Worked Problems in Antibody Binding: An Fv Against a Bacterial Response Regulator

The target is a two-component system response regulator from Methylotenera, possibly one domain of the full protein. Such proteins relay signals in bacteria, typically after phosphorylation of an aspartate. Every structure and binding effect described here is a computed prediction, and none has been measured.

Target sequence: MACKLLIVDDNPEVCNLLKLTLAGDAYELKEVSNGVDALNAIKAWRPNIVLLDIMMPGEMNGFQVCKAVKNDPYLKHTYIALLTGKGQVKDIHQGADVGADTYLIKPFSPMVLKTLLARLTQDINFKLF

Starting antibody Fv, heavy chain then light chain: VH: EVQLVESGGGLVQPGGSLRLSCAASGFTLSDYIMHWVRQAPGKGLEWVASIDTYNDLIYYADSVKGRFTISADTSKNTAYLQMNSLRAEDTAVYYCARTPSLPKDGGLGGLDYWGQGTLVTVSS VL: DIQMTQSPSSLSASVGDRVTITCRASQSISFFLAWYQQKPGKAPKLLIYSASSLQSGVPSRFSGSRSGTDFTLTISSLQPEDFATYYCQQTNFMRPPWTFGQGTKVEIK

In silico complex, binder last:
Amino acid sequence: MACKLLIVDDNPEVCNLLKLTLAGDAYELKEVSNGVDALNAIKAWRPNIVLLDIMMPGEMNGFQVCKAVKNDPYLKHTYIALLTGKGQVKDIHQGADVGADTYLIKPFSPMVLKTLLARLTQDINFKLF
Amino acid sequence: EVQLVESGGGLVQPGGSLRLSCAASGFTLSDYIMHWVRQAPGKGLEWVASIDTYNDLIYYADSVKGRFTISADTSKNTAYLQMNSLRAEDTAVYYCARTPSLPKDGGLGGLDYWGQGTLVTVSS
Amino acid sequence: DIQMTQSPSSLSASVGDRVTITCRASQSISFFLAWYQQKPGKAPKLLIYSASSLQSGVPSRFSGSRSGTDFTLTISSLQPEDFATYYCQQTNFMRPPWTFGQGTKVEIK
């Protein structure tokens, strides 16, 4: 059973890097480049895991998307990893306040990303029923 | 060889102050998050404070906020816990311990090396 | 704050028994949980980190698992040196305080 993973980043180079990094793994991948499209994709496609960039231009940033997902009783089980540059105390605490499951600081190695996703996928795939 | 050696414990009256030291060897302090964890006699482990000198991050348990100050001197490879306004419930063995700094997967990992502990007794 | 509830608070077991200790987080912490062993008069020793990763030098009879917010430490065949107190700790970097469970004492039967 393929794990559905949504990539959300307005930088096409980051999206391409993430797709190439994960291409050999058993993920069904989709990508969007803004917060409004991310929330719509989460509602319609119901991904298991979302890699969510914080700093996106437009109507919704990554914190706002995460808050909307985690406040929705039908979506709150979605695993959300927030992506950002070198961490600051404000970004870390705001991520926790909006319910994010984990926090990745860019740039991150392919090994770190694959290790995290393997752990999250194991969690999802080994749930009974 | 990684070692952490705590010192500075002792007997102190309520309202008094002590400064604990955690001398590190075998690793560079700024590559790790340093933690203080205490254990009251016959009781479980309680996280107290943490410092990440690489990212300038400091954290305290609610039970010690405003009374305890964690710090580090990277030139001496030593972390400190300044404890003020001590109370009887602060009586415990105080351990220092480390985790790798900046696990990029959102977790601390675990406290892989611990010191031997130093006893603080707050009693009149 | 995230509460970590361990069960049981103590248990008696014989050498060779399979021992299971559980820890429940009051909120999601993902897989960020560590297990420690502590013998009287000694500092704790890390056994498991990130729910299921075995620390270097720890015997393979120790294992960890997760189901949602429920975490389990298993000792597949208890040895004489395993009589100790065991603690879990939530270790999610985003969610201080990084609290410990209250401990589980494993005693000889």

Residues are numbered sequentially along each chain shown, not by an antibody numbering scheme. In the starting model, the binder sits across a surface that mixes greasy patches with charged edges. On the heavy chain, Leu57 rests against target Val89, Leu102 against target Ile105, and the backbone of Asp105 hydrogen-bonds to target Thr102. On the light chain, Phe31 covers target Leu116, Arg119 and Leu120, while Phe32 touches target Thr102. Light Phe93 meets target Ile92, and light Met94 fills a pocket lined by target Gly95, Ala96, Ala100, Thr102 and Tyr103. Polar contacts frame this core: light Ser50 and Ser53 hydrogen-bond to target Arg119, light Arg66 forms a salt bridge with target Asp123, and light Arg95 hydrogen-bonds to the backbone of target Ala100. Each problem below changes the parent sequence, meaning the best design so far.

Problem. Two edits are made together: heavy Leu102→Tyr and light Ser30→Arg. Heavy Leu102, in CDR-H3, lies against target Ile105. Light Ser30, in CDR-L1, only grazes target Asp101 and Leu120. What consequence do the edits have for binding?

Solution. Binding is predicted to become far stronger, and both edits enter the parent sequence. Tyr102 stays on Ile105. Arg30 forms a salt bridge with Asp101, hydrogen-bonds to the backbone of His77 and Thr78, and covers Tyr79, though it also sits near the like-charged Lys70. The whole pose shifts, and some older contacts are lost, including heavy Asp105 to Thr102. The new salt bridge probably helps, but the pair does not show how the credit divides.

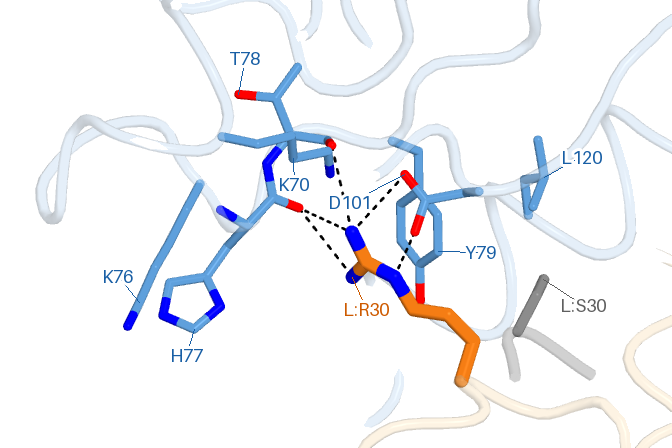
Light Ser30→Arg beside target Lys70, Lys76, His77, Thr78, Tyr79, Asp101 and Leu120, with the old side chain gray, the new one orange and the target's residues blue. Only one of the repeated predictions is pictured each time, with dashes for its possible hydrogen bonds; the discussion ignores those that don't recur across predictions.

Problem. Heavy Pro103, in CDR-H3, makes only marginal contact with target Val112. The edit is heavy Pro103→Ser. Is the binder improved by it?

Solution. It appears not; predicted binding stays about the same, and the parent sequence is kept. Ser103 makes equally slight contact with Val112 and Ile105, while light Phe31 gains contact with Tyr79. A side chain with so little contact plausibly has little to lose when it changes.

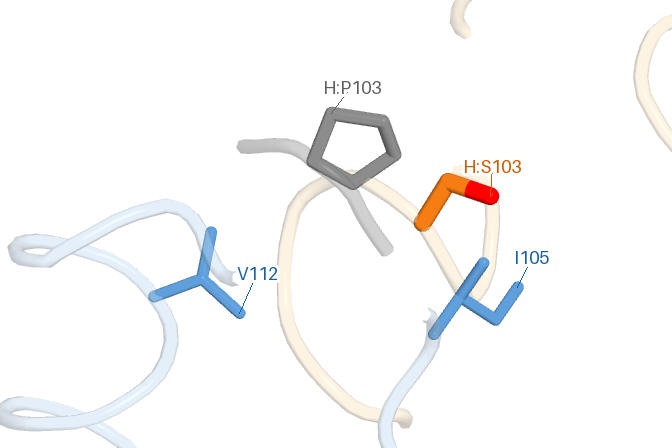
Heavy Pro103→Ser near target Ile105 and Val112.

Problem. Three edits come together: heavy Gly106→Ile, light Arg30→Asp and light Arg95→Trp. Heavy Gly106 lightly touches target Thr102 and Leu116. Light Arg30 holds the salt bridge to target Asp101 and its neighbouring contacts, and light Arg95 hydrogen-bonds to the backbone of target Ala100. Someone is deciding whether to order this variant: does it bind better or worse than the parent sequence?

Solution. Worse; binding is expected to drop by a large margin, so the parent sequence stands. Ile106 gains contact with Val112 and Trp95 with Ala96, but Asp30 keeps only faint contact with Tyr79 and Asp101, and the pose shifts. Putting a negative charge near Asp101 in place of a positive one is a likely cost, although the three effects cannot be separated.

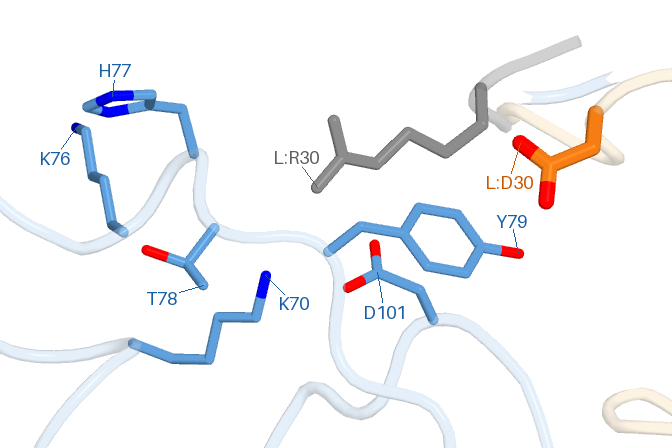
Light Arg30→Asp near target Lys70, Lys76, His77, Thr78, Tyr79 and Asp101.

Problem. Heavy Lys104, in CDR-H3, makes only slight contact with target Val112. What consequence does heavy Lys104→Ser have for binding?

Solution. Binding is predicted to become far weaker, and the edit is dropped. Ser104 lightly touches Val112, Thr115 and Leu116. Elsewhere, heavy Tyr102 gains a hydrogen bond to the backbone of Ile105 and heavy Asp105 reaches Arg119, while light Arg95 loses its bond to Ala100. These contacts do not readily explain so large a fall.

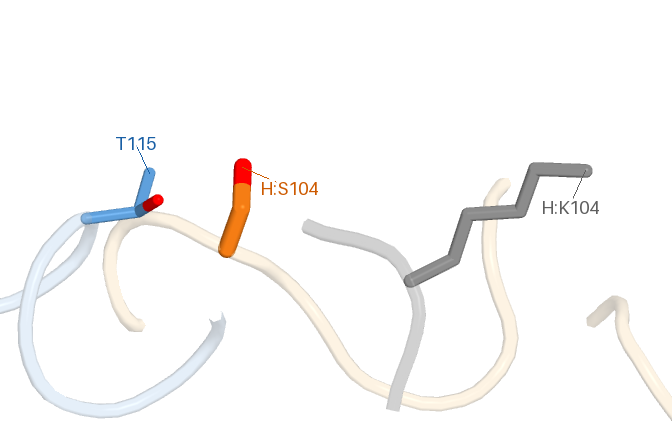
Heavy Lys104→Ser near target Thr115, with the old binder laid onto the new pose.

Problem. Heavy Tyr102→Leu is combined with heavy Lys104→Thr. In the parent sequence, Tyr102 rests on target Ile105 and Lys104 grazes target Val112. Is the binder improved by this pair?

Solution. It appears not; modelled binding worsens greatly, and the parent sequence is unchanged. Leu102 still rests on Ile105, and Thr104 only brushes Val112 and Leu116. The pair removes an aromatic ring and a positive charge, either of which may matter, but the contacts listed hardly change and do not settle the question.

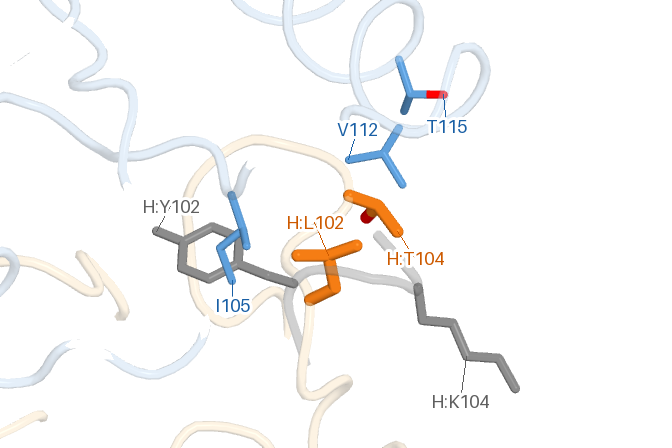
Heavy Tyr102→Leu and heavy Lys104→Thr near target Ile105, Val112 and Thr115, with the old binder laid onto the new pose.

Problem. This variant carries heavy Tyr102→Trp, light Arg30→Gln and light Met94→Tyr. Tyr102 touches target Ile105, and Arg30 makes its salt bridge to Asp101 along with its contacts at His77, Thr78 and Tyr79. Met94, in CDR-L3, fills the pocket formed by target Gly95, Ala96, Ala100, Thr102 and Tyr103. Would it be a better or worse one to order than the parent sequence?

Solution. Worse; binding is predicted to fall far below that of the parent sequence, which is retained. The model does not place the variant reliably, so its new contacts cannot be read. Gln30 carries no charge and cannot form Arg30's salt bridge, which is one plausible loss among three changes.

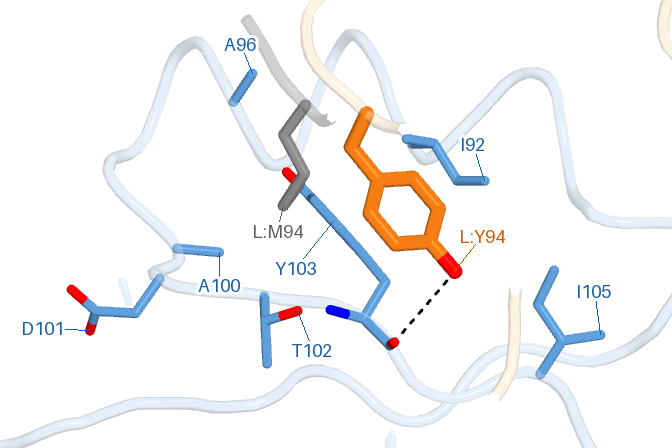
Light Met94→Tyr near target Ile92, Ala96, Ala100, Asp101, Thr102, Tyr103 and Ile105.

Problem. Three edits are joined: heavy Tyr54→Phe, heavy Asn55→Leu and light Phe93→Ile. In CDR-H2, Tyr54 lies on target Lys86 and Asn55 slightly touches target Lys86, Val89 and Ile105. Light Phe93 now contacts target Thr102 and Tyr103. What consequence do the edits have?

Solution. Binding is predicted to become stronger, and all three edits are carried forward. Phe54 keeps its place on Lys86, and Ile93 stays on Tyr103. Leu55 now makes firm contact with Val89, Tyr103 and Ile105, and light Phe31 also reaches Tyr79. Replacing polar Asn with greasy Leu suits these largely nonpolar neighbours, though no single edit can claim the gain.

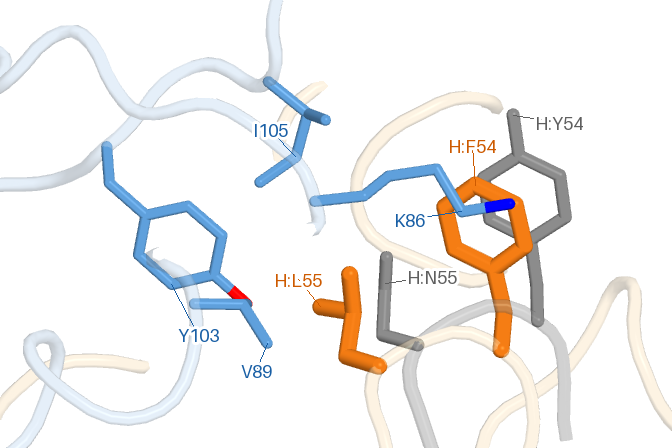
Heavy Tyr54→Phe and heavy Asn55→Leu near target Lys86, Val89, Tyr103 and Ile105.

Problem. Heavy Leu108→Gln, light Phe32→Tyr and light Ser52→Lys are made together. Heavy Leu108, in CDR-H3, covers target Thr115, Leu116 and Arg119. Light Phe32 grazes target Asp101, and light Ser52 grazes target Arg119. Is the binder improved?

Solution. It appears not; computed binding worsens by a wide margin, and the parent sequence remains. No dependable placement emerges for the variant, so its contacts say nothing. Lys52 would bring a positive charge towards Arg119, a possible source of repulsion, but the blame cannot be assigned.

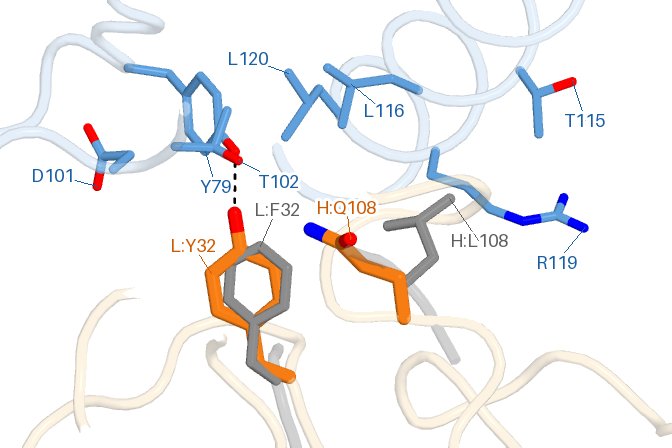
Heavy Leu108→Gln and light Phe32→Tyr near target Tyr79, Asp101, Thr102, Thr115, Leu116, Arg119 and Leu120.

Problem. Heavy Leu108→Ile is paired with light Asn92→Ile. Leu108 covers target Thr115, Leu116 and Arg119, while Asn92, in CDR-L3, has slight contact with target Asp101. Does this variant bind better or worse than the parent sequence?

Solution. Worse; a large drop in binding is predicted, and neither edit is kept. Ile108 holds only Leu116, and Ile92 still just grazes Asp101. Light Phe32 gains Tyr79 as light Phe31 loses it. The branched Ile may fill the space at position 108 less well than Leu, but the light-chain edit clouds that reading.

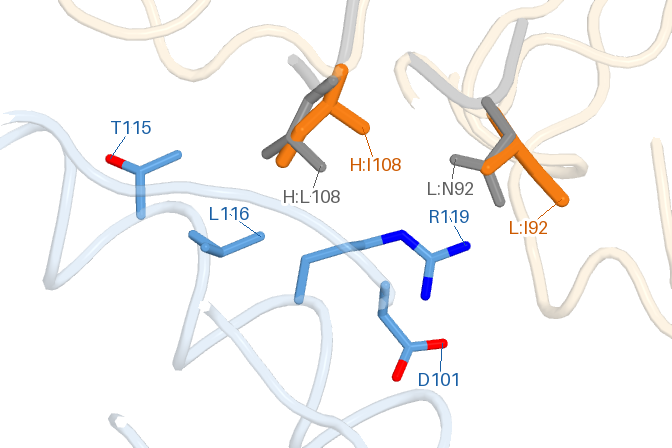
Heavy Leu108→Ile and light Asn92→Ile near target Asp101, Thr115, Leu116 and Arg119.

Problem. Heavy Gly106, in CDR-H3, has light contact with target Thr102, Val112 and Leu116. What consequence does heavy Gly106→Pro have for binding?

Solution. Binding is predicted to become stronger, and Pro106 joins the parent sequence. It rests firmly on Val112, Thr115 and Leu116, and heavy Tyr102 also reaches Val112. Light Arg30 now lies near the like-charged Lys127 as well. Since this edit stands alone, the gain belongs to it, probably because Pro supplies nonpolar surface that Gly lacks.

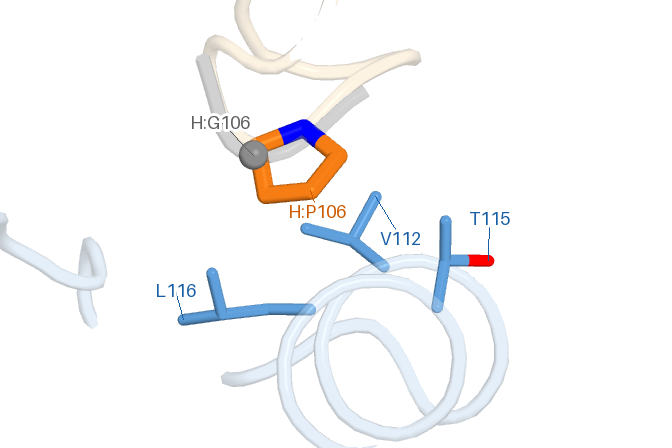
Heavy Gly106→Pro near target Val112, Thr115 and Leu116.

Problem. Heavy Pro103→Val is combined with light Arg95→Ser. Pro103 still only skims target Val112, whereas Arg95, in CDR-L3, hydrogen-bonds to the backbone of target Gly99 and Ala100. Is the binder improved by the pair?

Solution. It appears not; binding is predicted to be far weaker, and the parent sequence stays. Val103 touches Val112 as slightly as before, but Ser95 has no lasting contact with the target. Heavy Tyr102 also loses its hydrogen bond to the backbone of Tyr103, and heavy Leu108 its contact with Leu116. The shorter Ser probably cannot replace Arg's reach, although the edits were not tested apart.

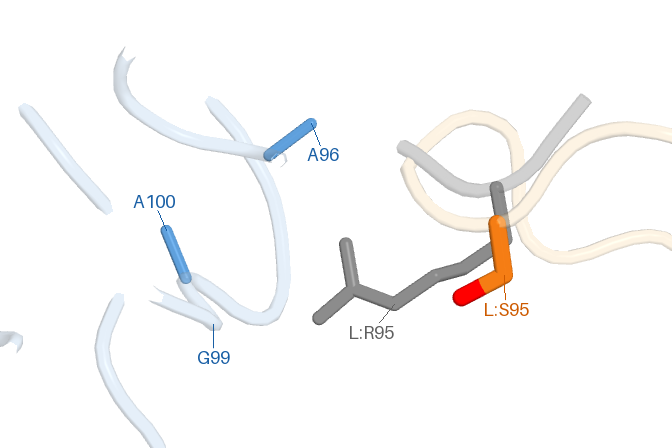
Light Arg95→Ser near target Ala96, Gly99 and Ala100.

Problem. Heavy Tyr102→Leu comes with light Arg30→Ser. Tyr102 now hydrogen-bonds to the backbone of target Tyr103 and covers target Tyr103, Leu104, Ile105 and Val112. Arg30 keeps its salt bridge to target Asp101, its bonds to the backbone of His77 and Thr78, and its contact with Tyr79. Would this variant be better or worse to order?

Solution. Worse; predicted binding drops far below the parent sequence, which is kept. Leu102 holds only Tyr103, and Ser30 only brushes Tyr79 and Asp123. Heavy Leu55 loses Tyr103 and heavy Pro106 loses Thr115. The lost hydrogen bonds and salt bridge fit the result, but their shares are unknown.

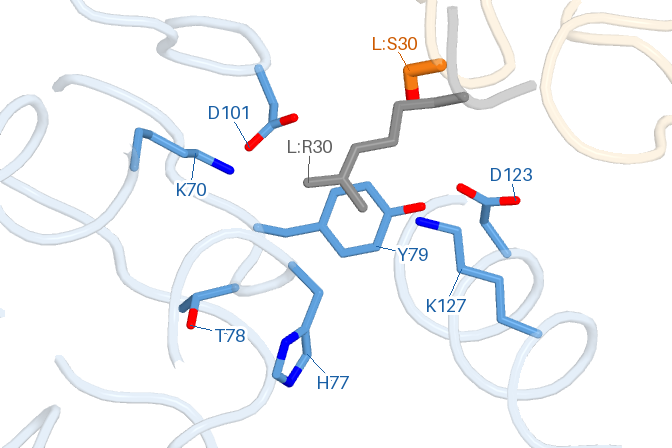
Light Arg30→Ser near target Lys70, His77, Thr78, Tyr79, Asp101, Asp123 and Lys127.

Problem. Heavy Leu108 covers target Thr115, Leu116 and Arg119. What consequence does heavy Leu108→Phe, made alone, have for binding?

Solution. Binding is predicted to become weaker, and Leu108 is retained. Phe108 keeps Leu116 and Arg119 but gives up Thr115, and heavy Tyr59 loses its contact with His93. The larger aromatic ring may simply suit this space less well than Leu.

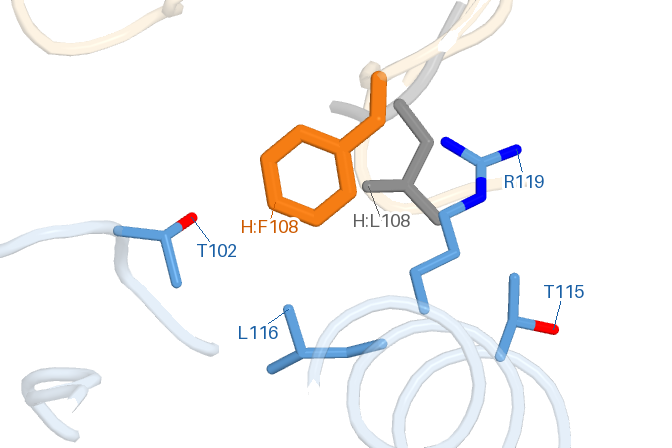
Heavy Leu108→Phe near target Thr102, Thr115, Leu116 and Arg119.

Problem. Heavy Leu57→Thr and heavy Pro103→Thr are made together. Leu57, in CDR-H2, lies against target Val89 and Ile92; Pro103 just grazes target Val112. Is the binder improved?

Solution. It appears not; binding is expected to worsen, and the parent sequence holds. Thr57 keeps Val89 but not Ile92, and Thr103 touches Val112 as faintly as Pro did. Heavy Tyr102 loses Val112, and light Met94 loses Ala100. Thr's smaller, more polar side chain may suit the greasy patch at position 57 less well, though the double edit leaves this open.

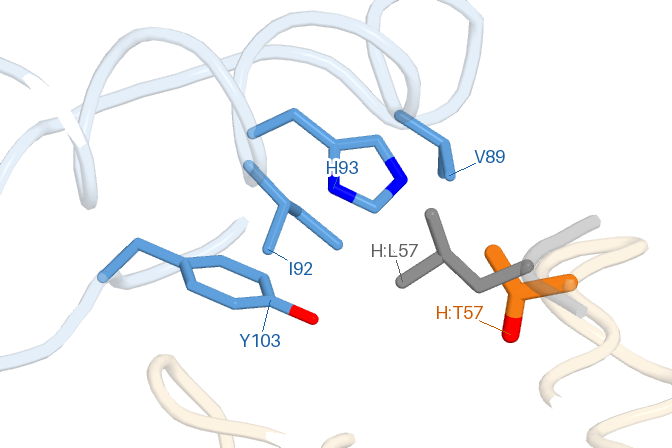
Heavy Leu57→Thr near target Val89, Ile92, His93 and Tyr103.

Problem. Heavy Tyr102→Leu is now made by itself. Tyr102 hydrogen-bonds to the backbone of target Tyr103 and lies on target Tyr103, Leu104, Ile105 and Val112. Does the variant bind better or worse than the parent sequence?

Solution. Worse; binding is predicted to fall by a large margin, and Tyr102 stays. Leu102 keeps no steady contact with the target. With nothing else changed, the loss belongs to this edit, and the missing aromatic ring and hydrogen bond are the likely reason.

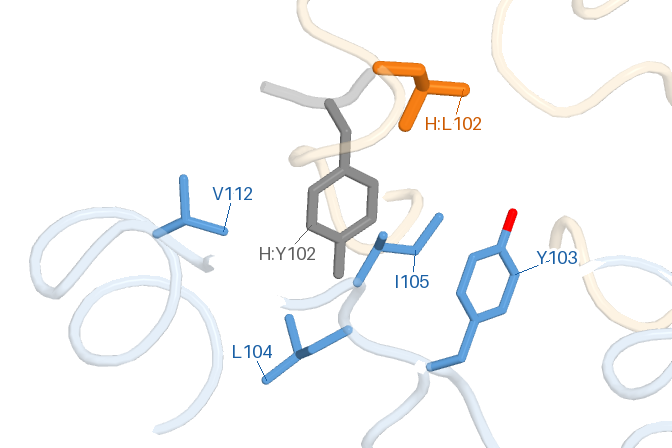
Heavy Tyr102→Leu near target Tyr103, Leu104, Ile105 and Val112.

The best design overall is therefore the parent sequence that carries heavy Tyr54→Phe, Asn55→Leu, Leu102→Tyr and Gly106→Pro, with light Ser30→Arg and Phe93→Ile. It is predicted to bind far better than the starting design.

Final design, heavy chain then light chain: VH: EVQLVESGGGLVQPGGSLRLSCAASGFTLSDYIMHWVRQAPGKGLEWVASIDTFLDLIYYADSVKGRFTISADTSKNTAYLQMNSLRAEDTAVYYCARTPSYPKDPGLGGLDYWGQGTLVTVSS VL: DIQMTQSPSSLSASVGDRVTITCRASQSIRFFLAWYQQKPGKAPKLLIYSASSLQSGVPSRFSGSRSGTDFTLTISSLQPEDFATYYCQQTNIMRPPWTFGQGTKVEIK

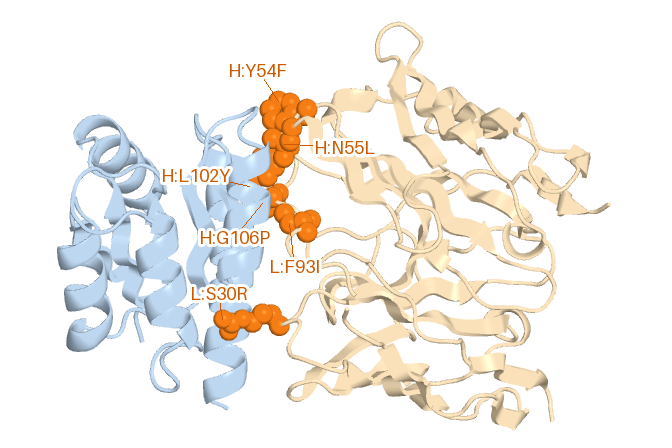
The whole final complex, with the target pale blue, the binder pale orange and the side chains that differ from the start shown as orange spheres.

What, then, does this target want from a binder? The predictions favor a nonpolar heavy-chain core with hydrogen bonds and charge around it. Heavy Tyr102 has the clearest support: reverting it to Leu alone costs a great deal, so this position favors an aromatic residue that can also hydrogen-bond to the backbone of target Tyr103. Trp there failed only in company with other edits, so it remains unjudged. Heavy Pro106 is favored over Gly against target Val112, Thr115 and Leu116; Ile was tried only within a losing group. Heavy Leu108 is best left alone, since Phe is worse by itself and Ile and Gln appear only in losing combinations.

In CDR-H2, nonpolar Leu55 and Leu57 suit the patch around target Val89, Ile92, Tyr103 and Ile105, though neither was tested in isolation. On the light chain, a positive, long side chain at position 30 matches target Asp101; every variant that removed Arg30 lost heavily, but always alongside other edits. Arg95 likewise looks worth keeping for its bonds to the target backbone, with the same doubt.

Heavy Lys104 is a caution. Its replacement by Ser alone is predicted to be very costly, yet its contacts are slight and do not say why. Heavy Pro103 seems more tolerant, since Ser changes little there. The predictions advise against losing the Tyr at heavy 102, altering heavy Leu108 or Lys104, and, more tentatively, placing a negative charge near target Asp101.